# Reviewing a nanobody against a Marinobacter DUF2384 protein

A phenylalanine on a helix marks this site on the DUF2384 domain-containing protein from Marinobacter, between a hydrophobic patch and a polar, acidic stretch. All structures and binding effects here are computed, and none is measured.

Target: MSNEKPEHSDPGAIQGHIALKGFFGICSEWDCSEEEIRLLLGGVSKRTLDDYLKLPHLMLSPEMLERISYILGIYKSLRAMYPNDERASRRMRLSTSEPPFSGLSAIEFMTSGSIQHLKQTRRYFESKKVSA

Starting nanobody: QVQLQESGGGLVQAGGSLRLSCTASGRSDLLAHTGWFRQAPGKDREFVAAINLFRGTTDNAGSVKGRFTISRDNAKNTVYLQMNSLKPEDTAVYYCAAIYLRRSYRAEDYDYWGQGTQVTVSS

Structure prediction before any mutation:
Amino acid sequence: MSNEKPEHSDPGAIQGHIALKGFFGICSEWDCSEEEIRLLLGGVSKRTLDDYLKLPHLMLSPEMLERISYILGIYKSLRAMYPNDERASRRMRLSTSEPPFSGLSAIEFMTSGSIQHLKQTRRYFESKKVSA
Amino acid sequence: QVQLQESGGGLVQAGGSLRLSCTASGRSDLLAHTGWFRQAPGKDREFVAAINLFRGTTDNAGSVKGRFTISRDNAKNTVYLQMNSLKPEDTAVYYCAAIYLRRSYRAEDYDYWGQGTQVTVSS
Repeated sequence: MSNEKPEHSDPGAIQGHIALKGFFGICSEWDCSEEEIRLLLGGVSKRTLDDYLKLPHLMLSPEMLERISYILGIYKSLRAMYPNDERASRRMRLSTSEPPFSGLSAIEFMTSGSIQHLKQTRRYFESKKVSA
Repeated sequence: QVQLQESGGGLVQAGGSLRLSCTASGRSDLLAHTGWFRQAPGKDREFVAAINLFRGTTDNAGSVKGRFTISRDNAKNTVYLQMNSLKPEDTAVYYCAAIYLRRSYRAEDYDYWGQGTQVTVSS
């Protein structure tokens, strides 16, 4: 993975910063630990996480943008389903018997697997916001 | 690349109140927590209070619980510490500090620090 620092006005670096701001805000609302955050990003090192937090305008890989997109989508569905952030955050940690979680919480499921676990979680909550 | 500027310290009589402010500048929009530590003469820095800048949730040290309230104004990038019912033992230099992601009660975990502001509570 390249840590090359593009020009400040580079559209890809601006997109990366906006994506990271949204992602870290959601992680704070879900009370994610540092380990959980790194796992959601695909198992990045502590150094890489520190770079994302501290360096401006980093270019993110297409896979990283896709991961963040799934997290943003999950958050959007939760905001449609629950009256406040505390209820939504608690739901993400609730052990859920239904597939794909099969007894895990959404956070546990998303941190235990590949990007496909993020995609499946997004699909699950998207389906729940439209059904009773 | 983040600067923290404190204000509001001073001399106050026991039982009185002060409000400290901490304004962040630079690339501060990814900071998750801002907090206050204090250091009395001859002692280590101790945790006072912290606020999660995204959720608004707060933590207070037991010694100040019920007397100090931390709050935020995200539009001004400012965090406040309202200190009521002040006691002589609250006399210290108060430091604003900020950290990414995790709250911590340990001073060594904080990435950015203000210069400190003196609070003196007279009997």

Numbering is sequential along each chain. Binder L30 and L101 both contact that phenylalanine, target F24, along with target L53. In the binder's CDR2 loop, N52, F54 and R55 gather around target S28.

## Design 1

L101I is predicted to weaken binding sharply. The leucine rests against target F24, I37, L49 and L53, while the variant has no reliable pose. Isoleucine branches closer to the backbone and may fit this starting arrangement poorly.

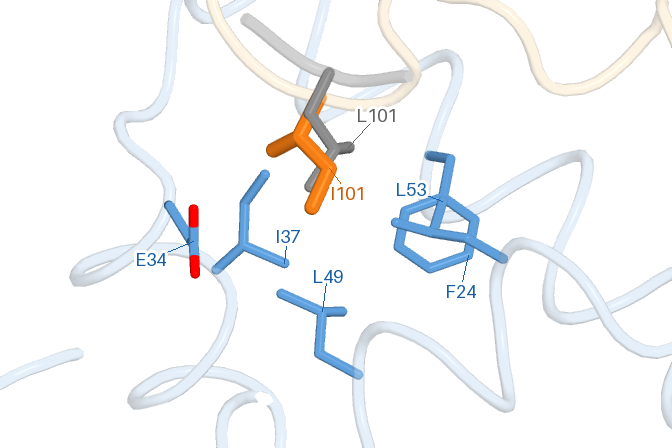
L101I, with the old side chain gray, the new one orange, and target F24, I37, L49 and L53 blue. Dashes in these pictures mark polar contacts in a single prediction; the text counts only contacts that most of the models share.

## Design 2

With F54H, predicted binding weakens. Phenylalanine covers target G25 and S28, and the histidine variant cannot be placed with confidence. A more polar ring may be less suited to the helix surface that glycine leaves exposed.

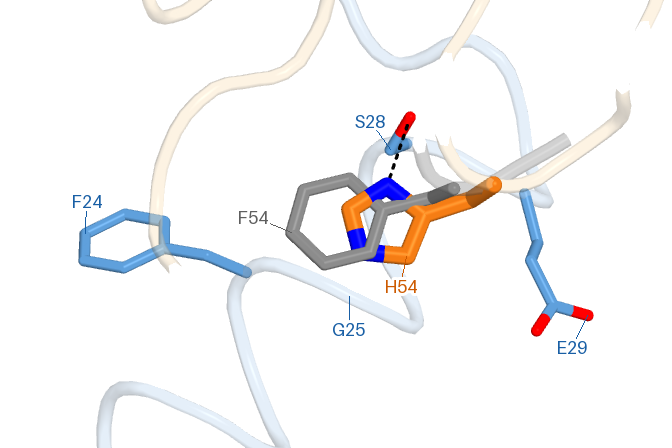
F54H beside target G25 and S28.

## Design 3

H33Y leaves predicted binding about the same, so the start remains the running best. Histidine has no steady target contact, and tyrosine only grazes target S28. Binder D111 loses its salt bridge to target K54.

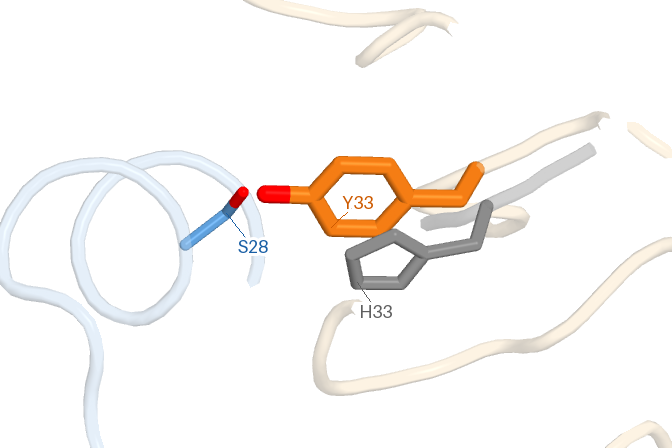
H33Y beside target S28.

## Design 4

R27F+L30S+R55K+Y100W is predicted to weaken binding greatly. The original residues span the site from target H17 to P56, and no dependable pose remains. Serine may leave target F24 and L53 poorly covered, but no substitution is isolated.

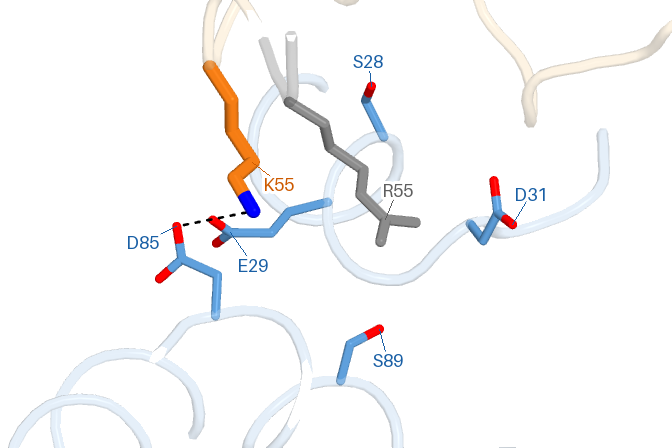
R55K near target S28, E29 and D85.

## Design 5

A32Q+N52K+L101I is predicted to strengthen binding greatly and becomes the running best. In a shifted pose, glutamine reaches target F24 and S28, where alanine had no steady contact. Lysine replaces asparagine's hydrogen bond to target S28 with bonds to the S28 and E29 backbone and a salt bridge to D31.

Isoleucine trades target F24 for E34, and binder F54 gains target I26 and Y75. Since L101I alone was unfavorable, its effect appears to depend on the accompanying substitutions.

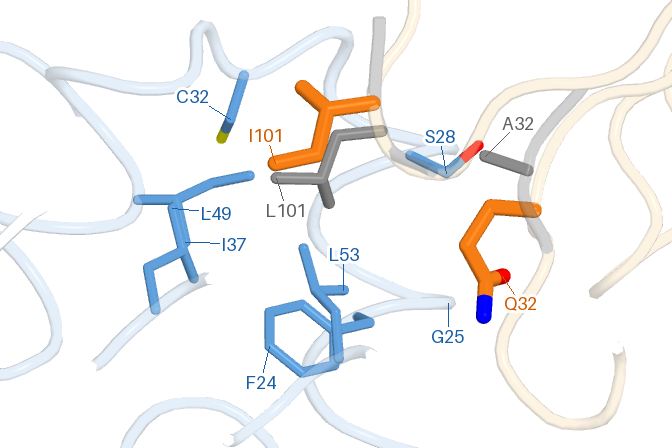
L101I+A32Q among target F24, S28, I37 and L53.

## Design 6

D29E+K52S+F54Y+R103E sharply weakens predicted binding, leaving no trustworthy pose. Serine cannot reproduce lysine's salt bridge to target D31, and glutamate replaces an arginine near target E34. Lost charge complementarity is one plausible cause.

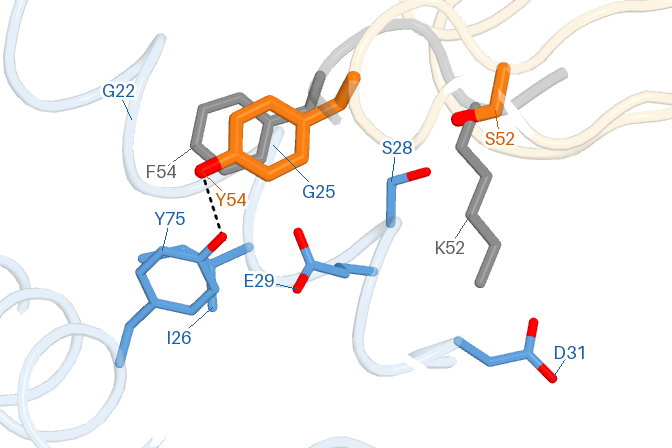
F54Y+K52S near target G25, E29, D31 and Y75.

## Design 7

For Q32A+K52N+L53G+I101L, the prediction is much weaker binding, with an uncertain pose. This undoes design 5 and removes the side chain of binder L53. That leucine has no steady target contact but may help shape CDR2.

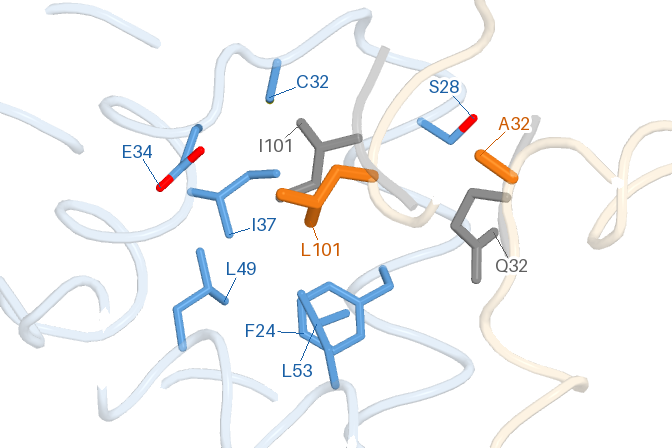
I101L+Q32A among target F24, S28, I37 and L53.

## Design 8

R55Y+Y100V+I101Y+Y112D is predicted to weaken binding substantially. Binder position 55 loses its hydrogen bonds to target E29 and Y75 and its salt bridge to D85, while valine scarcely reaches target L53. Binder Y101 keeps isoleucine's partners, though the pose shifts. The lost polar contacts may contribute.

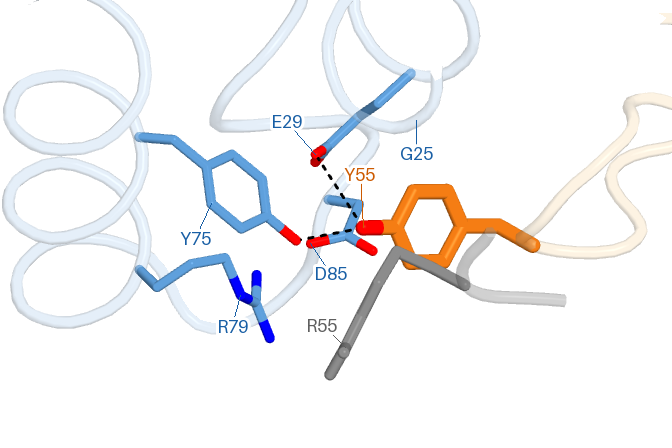
R55Y beside target E29, Y75, R79 and D85.

## Design 9

F54W is expected to weaken binding. The larger ring keeps target G25 but exchanges I26 and Y75 for K21, G22 and E29. Binder R55 also loses a backbone hydrogen bond to target E29. Phenylalanine seems the better fit, even though tryptophan reaches farther.

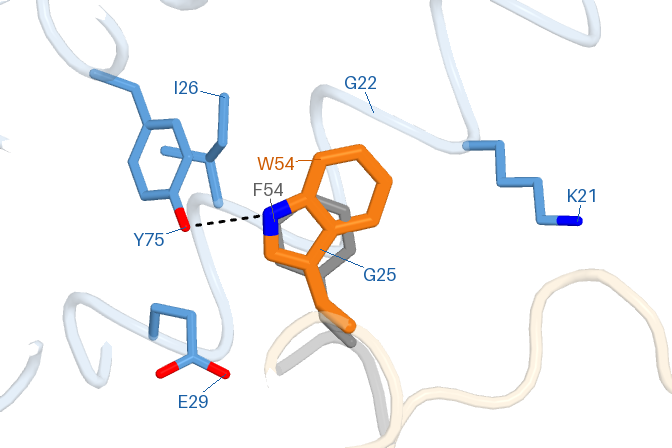
F54W among target K21, G25, I26 and Y75.

## Design 10

Q32N+T34M+K52F+I101L has little net effect on predicted binding and is not kept. Phenylalanine still lies against target S28 and E29, without lysine's polar bonds. Asparagine loses target F24, leucine picks it up, and methionine makes no steady contact. A new salt bridge from binder R55 to target E29 may help compensate.

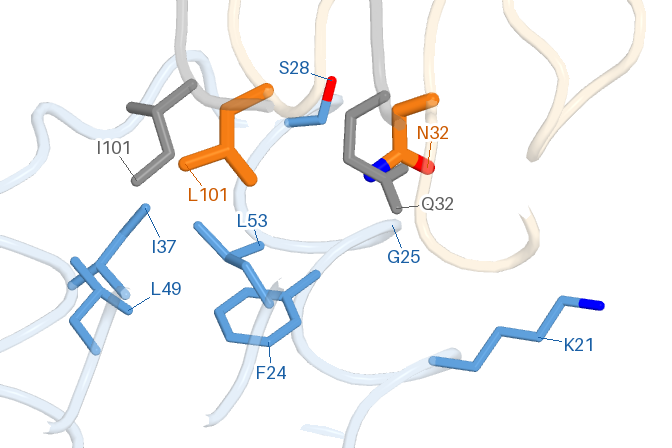
I101L+Q32N near target F24, S28, I37 and L53.

## Design 11

I99A is predicted to strengthen binding and joins the running best. Neither side chain steadily touches the target. Elsewhere, binder H33 settles against target S28 and binder I101 loses target L49. The contacts do not clearly explain the gain, although a smaller residue may let the loops adjust.

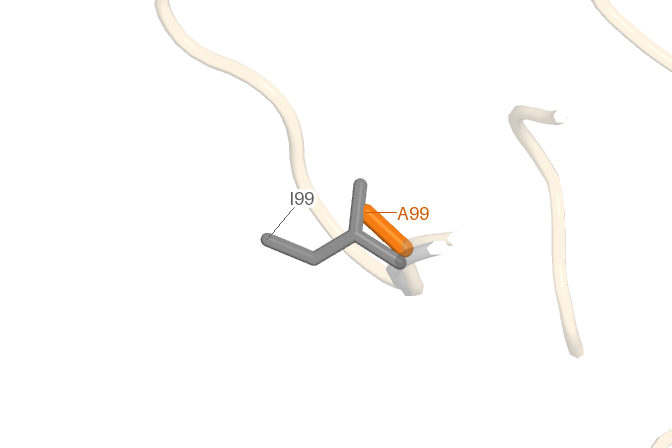
I99A, with no target residue close enough to draw.

## Design 12

Predicted binding weakens markedly with L30F+T57F+Y100D+R103Y. Binder F30 adds target L20 and P56 to leucine's contacts, but binder position 57 loses its hydrogen bond to target E29, and position 100 loses target K54. Aspartate may also be a poor neighbor for hydrophobic target L53.

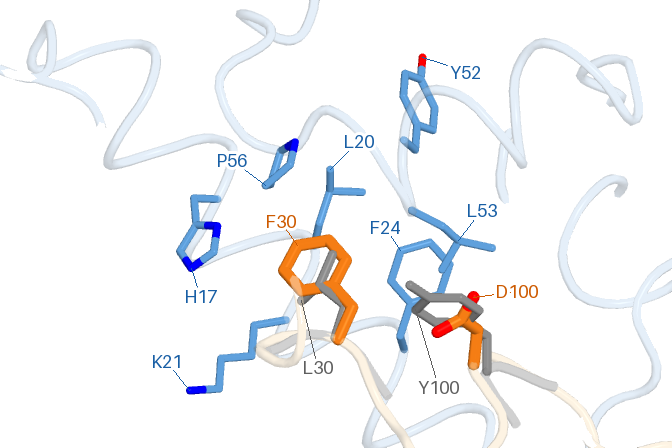
L30F+Y100D among target H17, F24, L53 and P56.

## Design 13

R55N+T57P+I101G is predicted to weaken binding severely. Binder positions 55 and 57 give up their steady contacts, including those with target E29, and the pose shifts. Glycine only skims the surface around target I37, probably leaving uncovered much of what isoleucine buried.

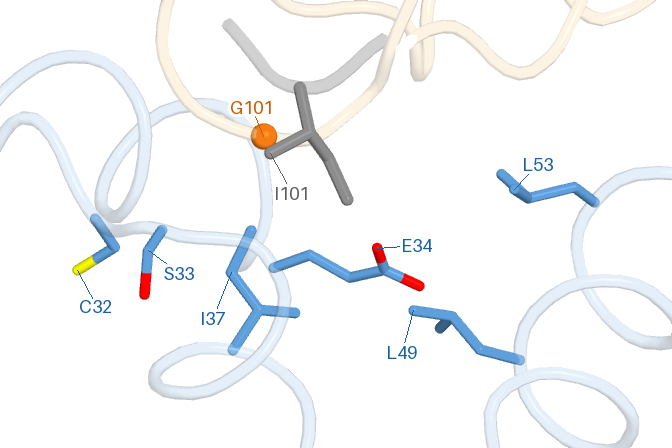
I101G beside target E34, I37 and L53.

## Design 14

R27K+L30I+Y100V+Y112T weakens modelled binding. Lysine gains hydrogen bonds to the backbone of target L53 and K54, and valine trades target K54 for F24. Binder I30 keeps only target F24, losing H17, K21 and L53, which may outweigh the new bonds.

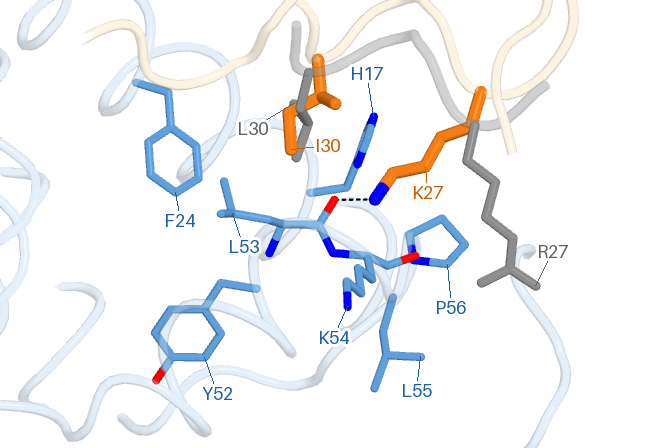
L30I+R27K near target H17, F24, L53 and K54.

## Design 15

With F54E+R55S+T57S+Y100K, binding is predicted to weaken greatly, and no convincing pose emerges. Charged residues replace the rings covering target G25 and L53, and serine cannot form arginine's salt bridge to target D85. Any of these could contribute.

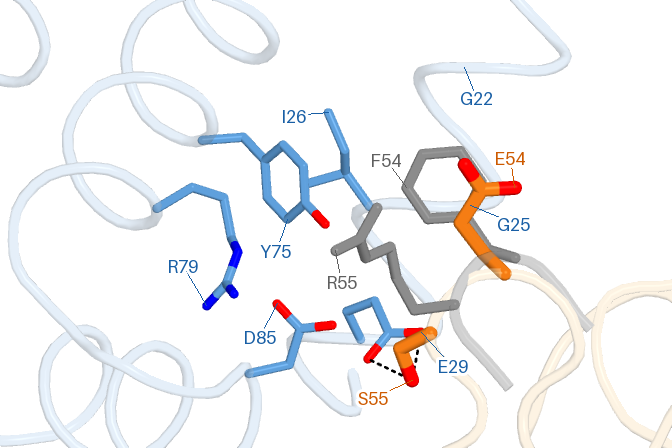
R55S+F54E near target G25, E29, Y75 and D85.

## Design 16

F54R+Y100Q+R102V is expected to weaken binding sharply. The variant has no reliable placement, so its contacts are unknown. Losing aromatic packing against target G25, I26 and Y75, and against L53 and K54, is a plausible explanation.

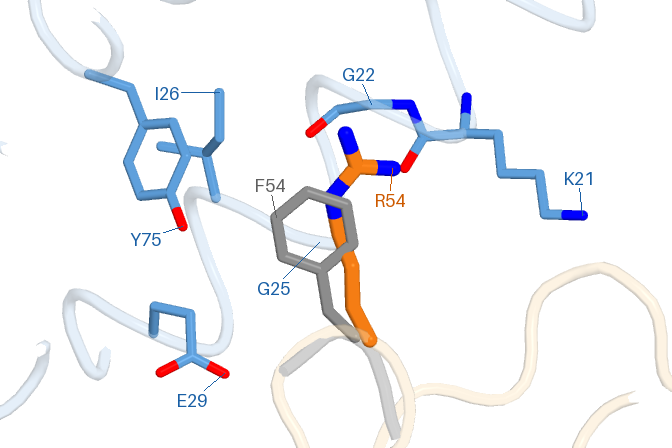
F54R laid onto the earlier design's pose, near target G25, I26 and Y75.

## Design 17

H33Y+T57S+Y105V+D109G is predicted to strengthen binding, and all four substitutions carry forward. Like histidine, tyrosine contacts target S28, now hydrogen-bonding to its backbone. Serine loses threonine's bond to target E29, while binder positions 105 and 109 still lack steady contacts.

Binder R27 gains target K54, and binder F54 gains target E29. H33Y alone was neutral in the starting nanobody, and the credit here belongs to the combination.

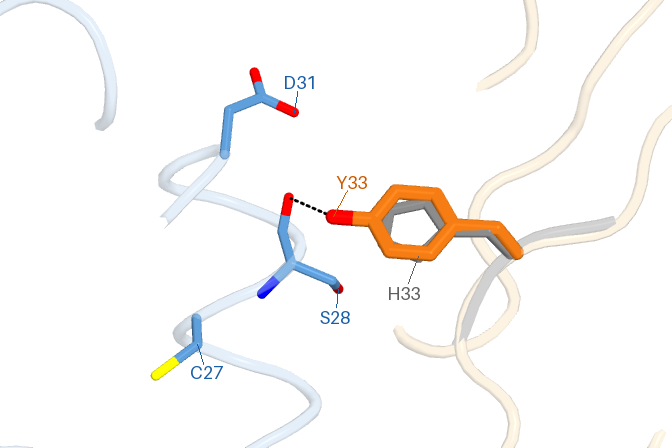
H33Y beside target C27, S28 and D31.

## Design 18

K52N+S57T+I101L+V105Y greatly weakens predicted binding. Asparagine still hydrogen-bonds to target S28 but loses E29 and D31, and leucine loses target E34. Binder L30 also slips off target H17 and F24. These losses apparently outweigh a new salt bridge from binder R103 to target E34.

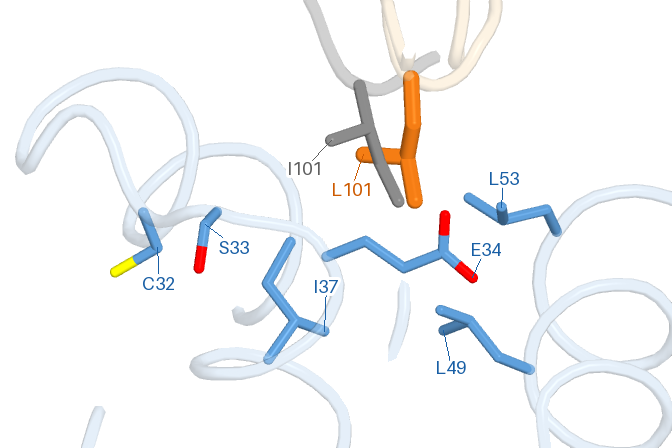
I101L beside target E34, I37 and L53.

## The overall best

Design 17 is the overall best, carrying A32Q+H33Y+N52K+T57S+I99A+L101I+Y105V+D109G. It is predicted to bind far more strongly than the start, with a confidently modelled interface.

Final nanobody: QVQLQESGGGLVQAGGSLRLSCTASGRSDLLQYTGWFRQAPGKDREFVAAIKLFRGSTDNAGSVKGRFTISRDNAKNTVYLQMNSLKPEDTAVYYCAAAYIRRSVRAEGYDYWGQGTQVTVSS

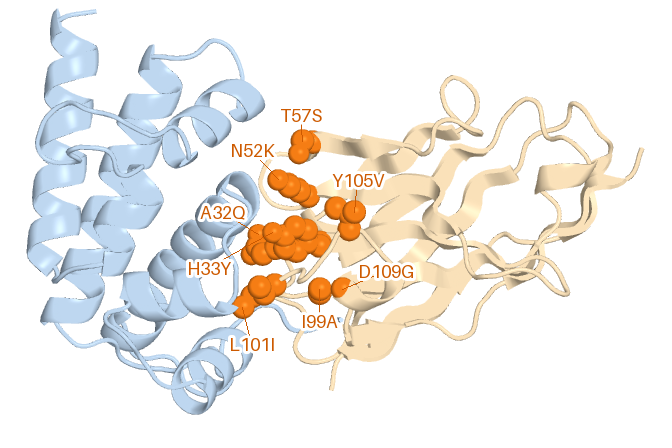
The final complex, with the target pale blue, the binder pale orange and side chains that differ from the start as orange spheres.

## What this target wants

The predictions favor hydrophobic cover over target F24, I37 and L53, supplied by binder L30, Y100 and I101. The choice between leucine and isoleucine at 101 appears to depend on the surrounding sequence. At binder position 54, phenylalanine outperforms both histidine and tryptophan over target G25.

On the polar side, they favor binder Q32, Y33 and K52 around target S28, with the lysine reaching target D31, though one combination tolerates phenylalanine in its place. Binder R55 supplies a long, positive side chain for target Y75 and D85. Away from direct contact, alanine is preferred to isoleucine at binder position 99.

The predictions disfavor combinations that replace binder L30, R55 or Y100, shorten K52 to serine or asparagine, put a charge at 54, or place glycine or tyrosine at 101. Those cautions come from grouped substitutions, so each is less certain individually.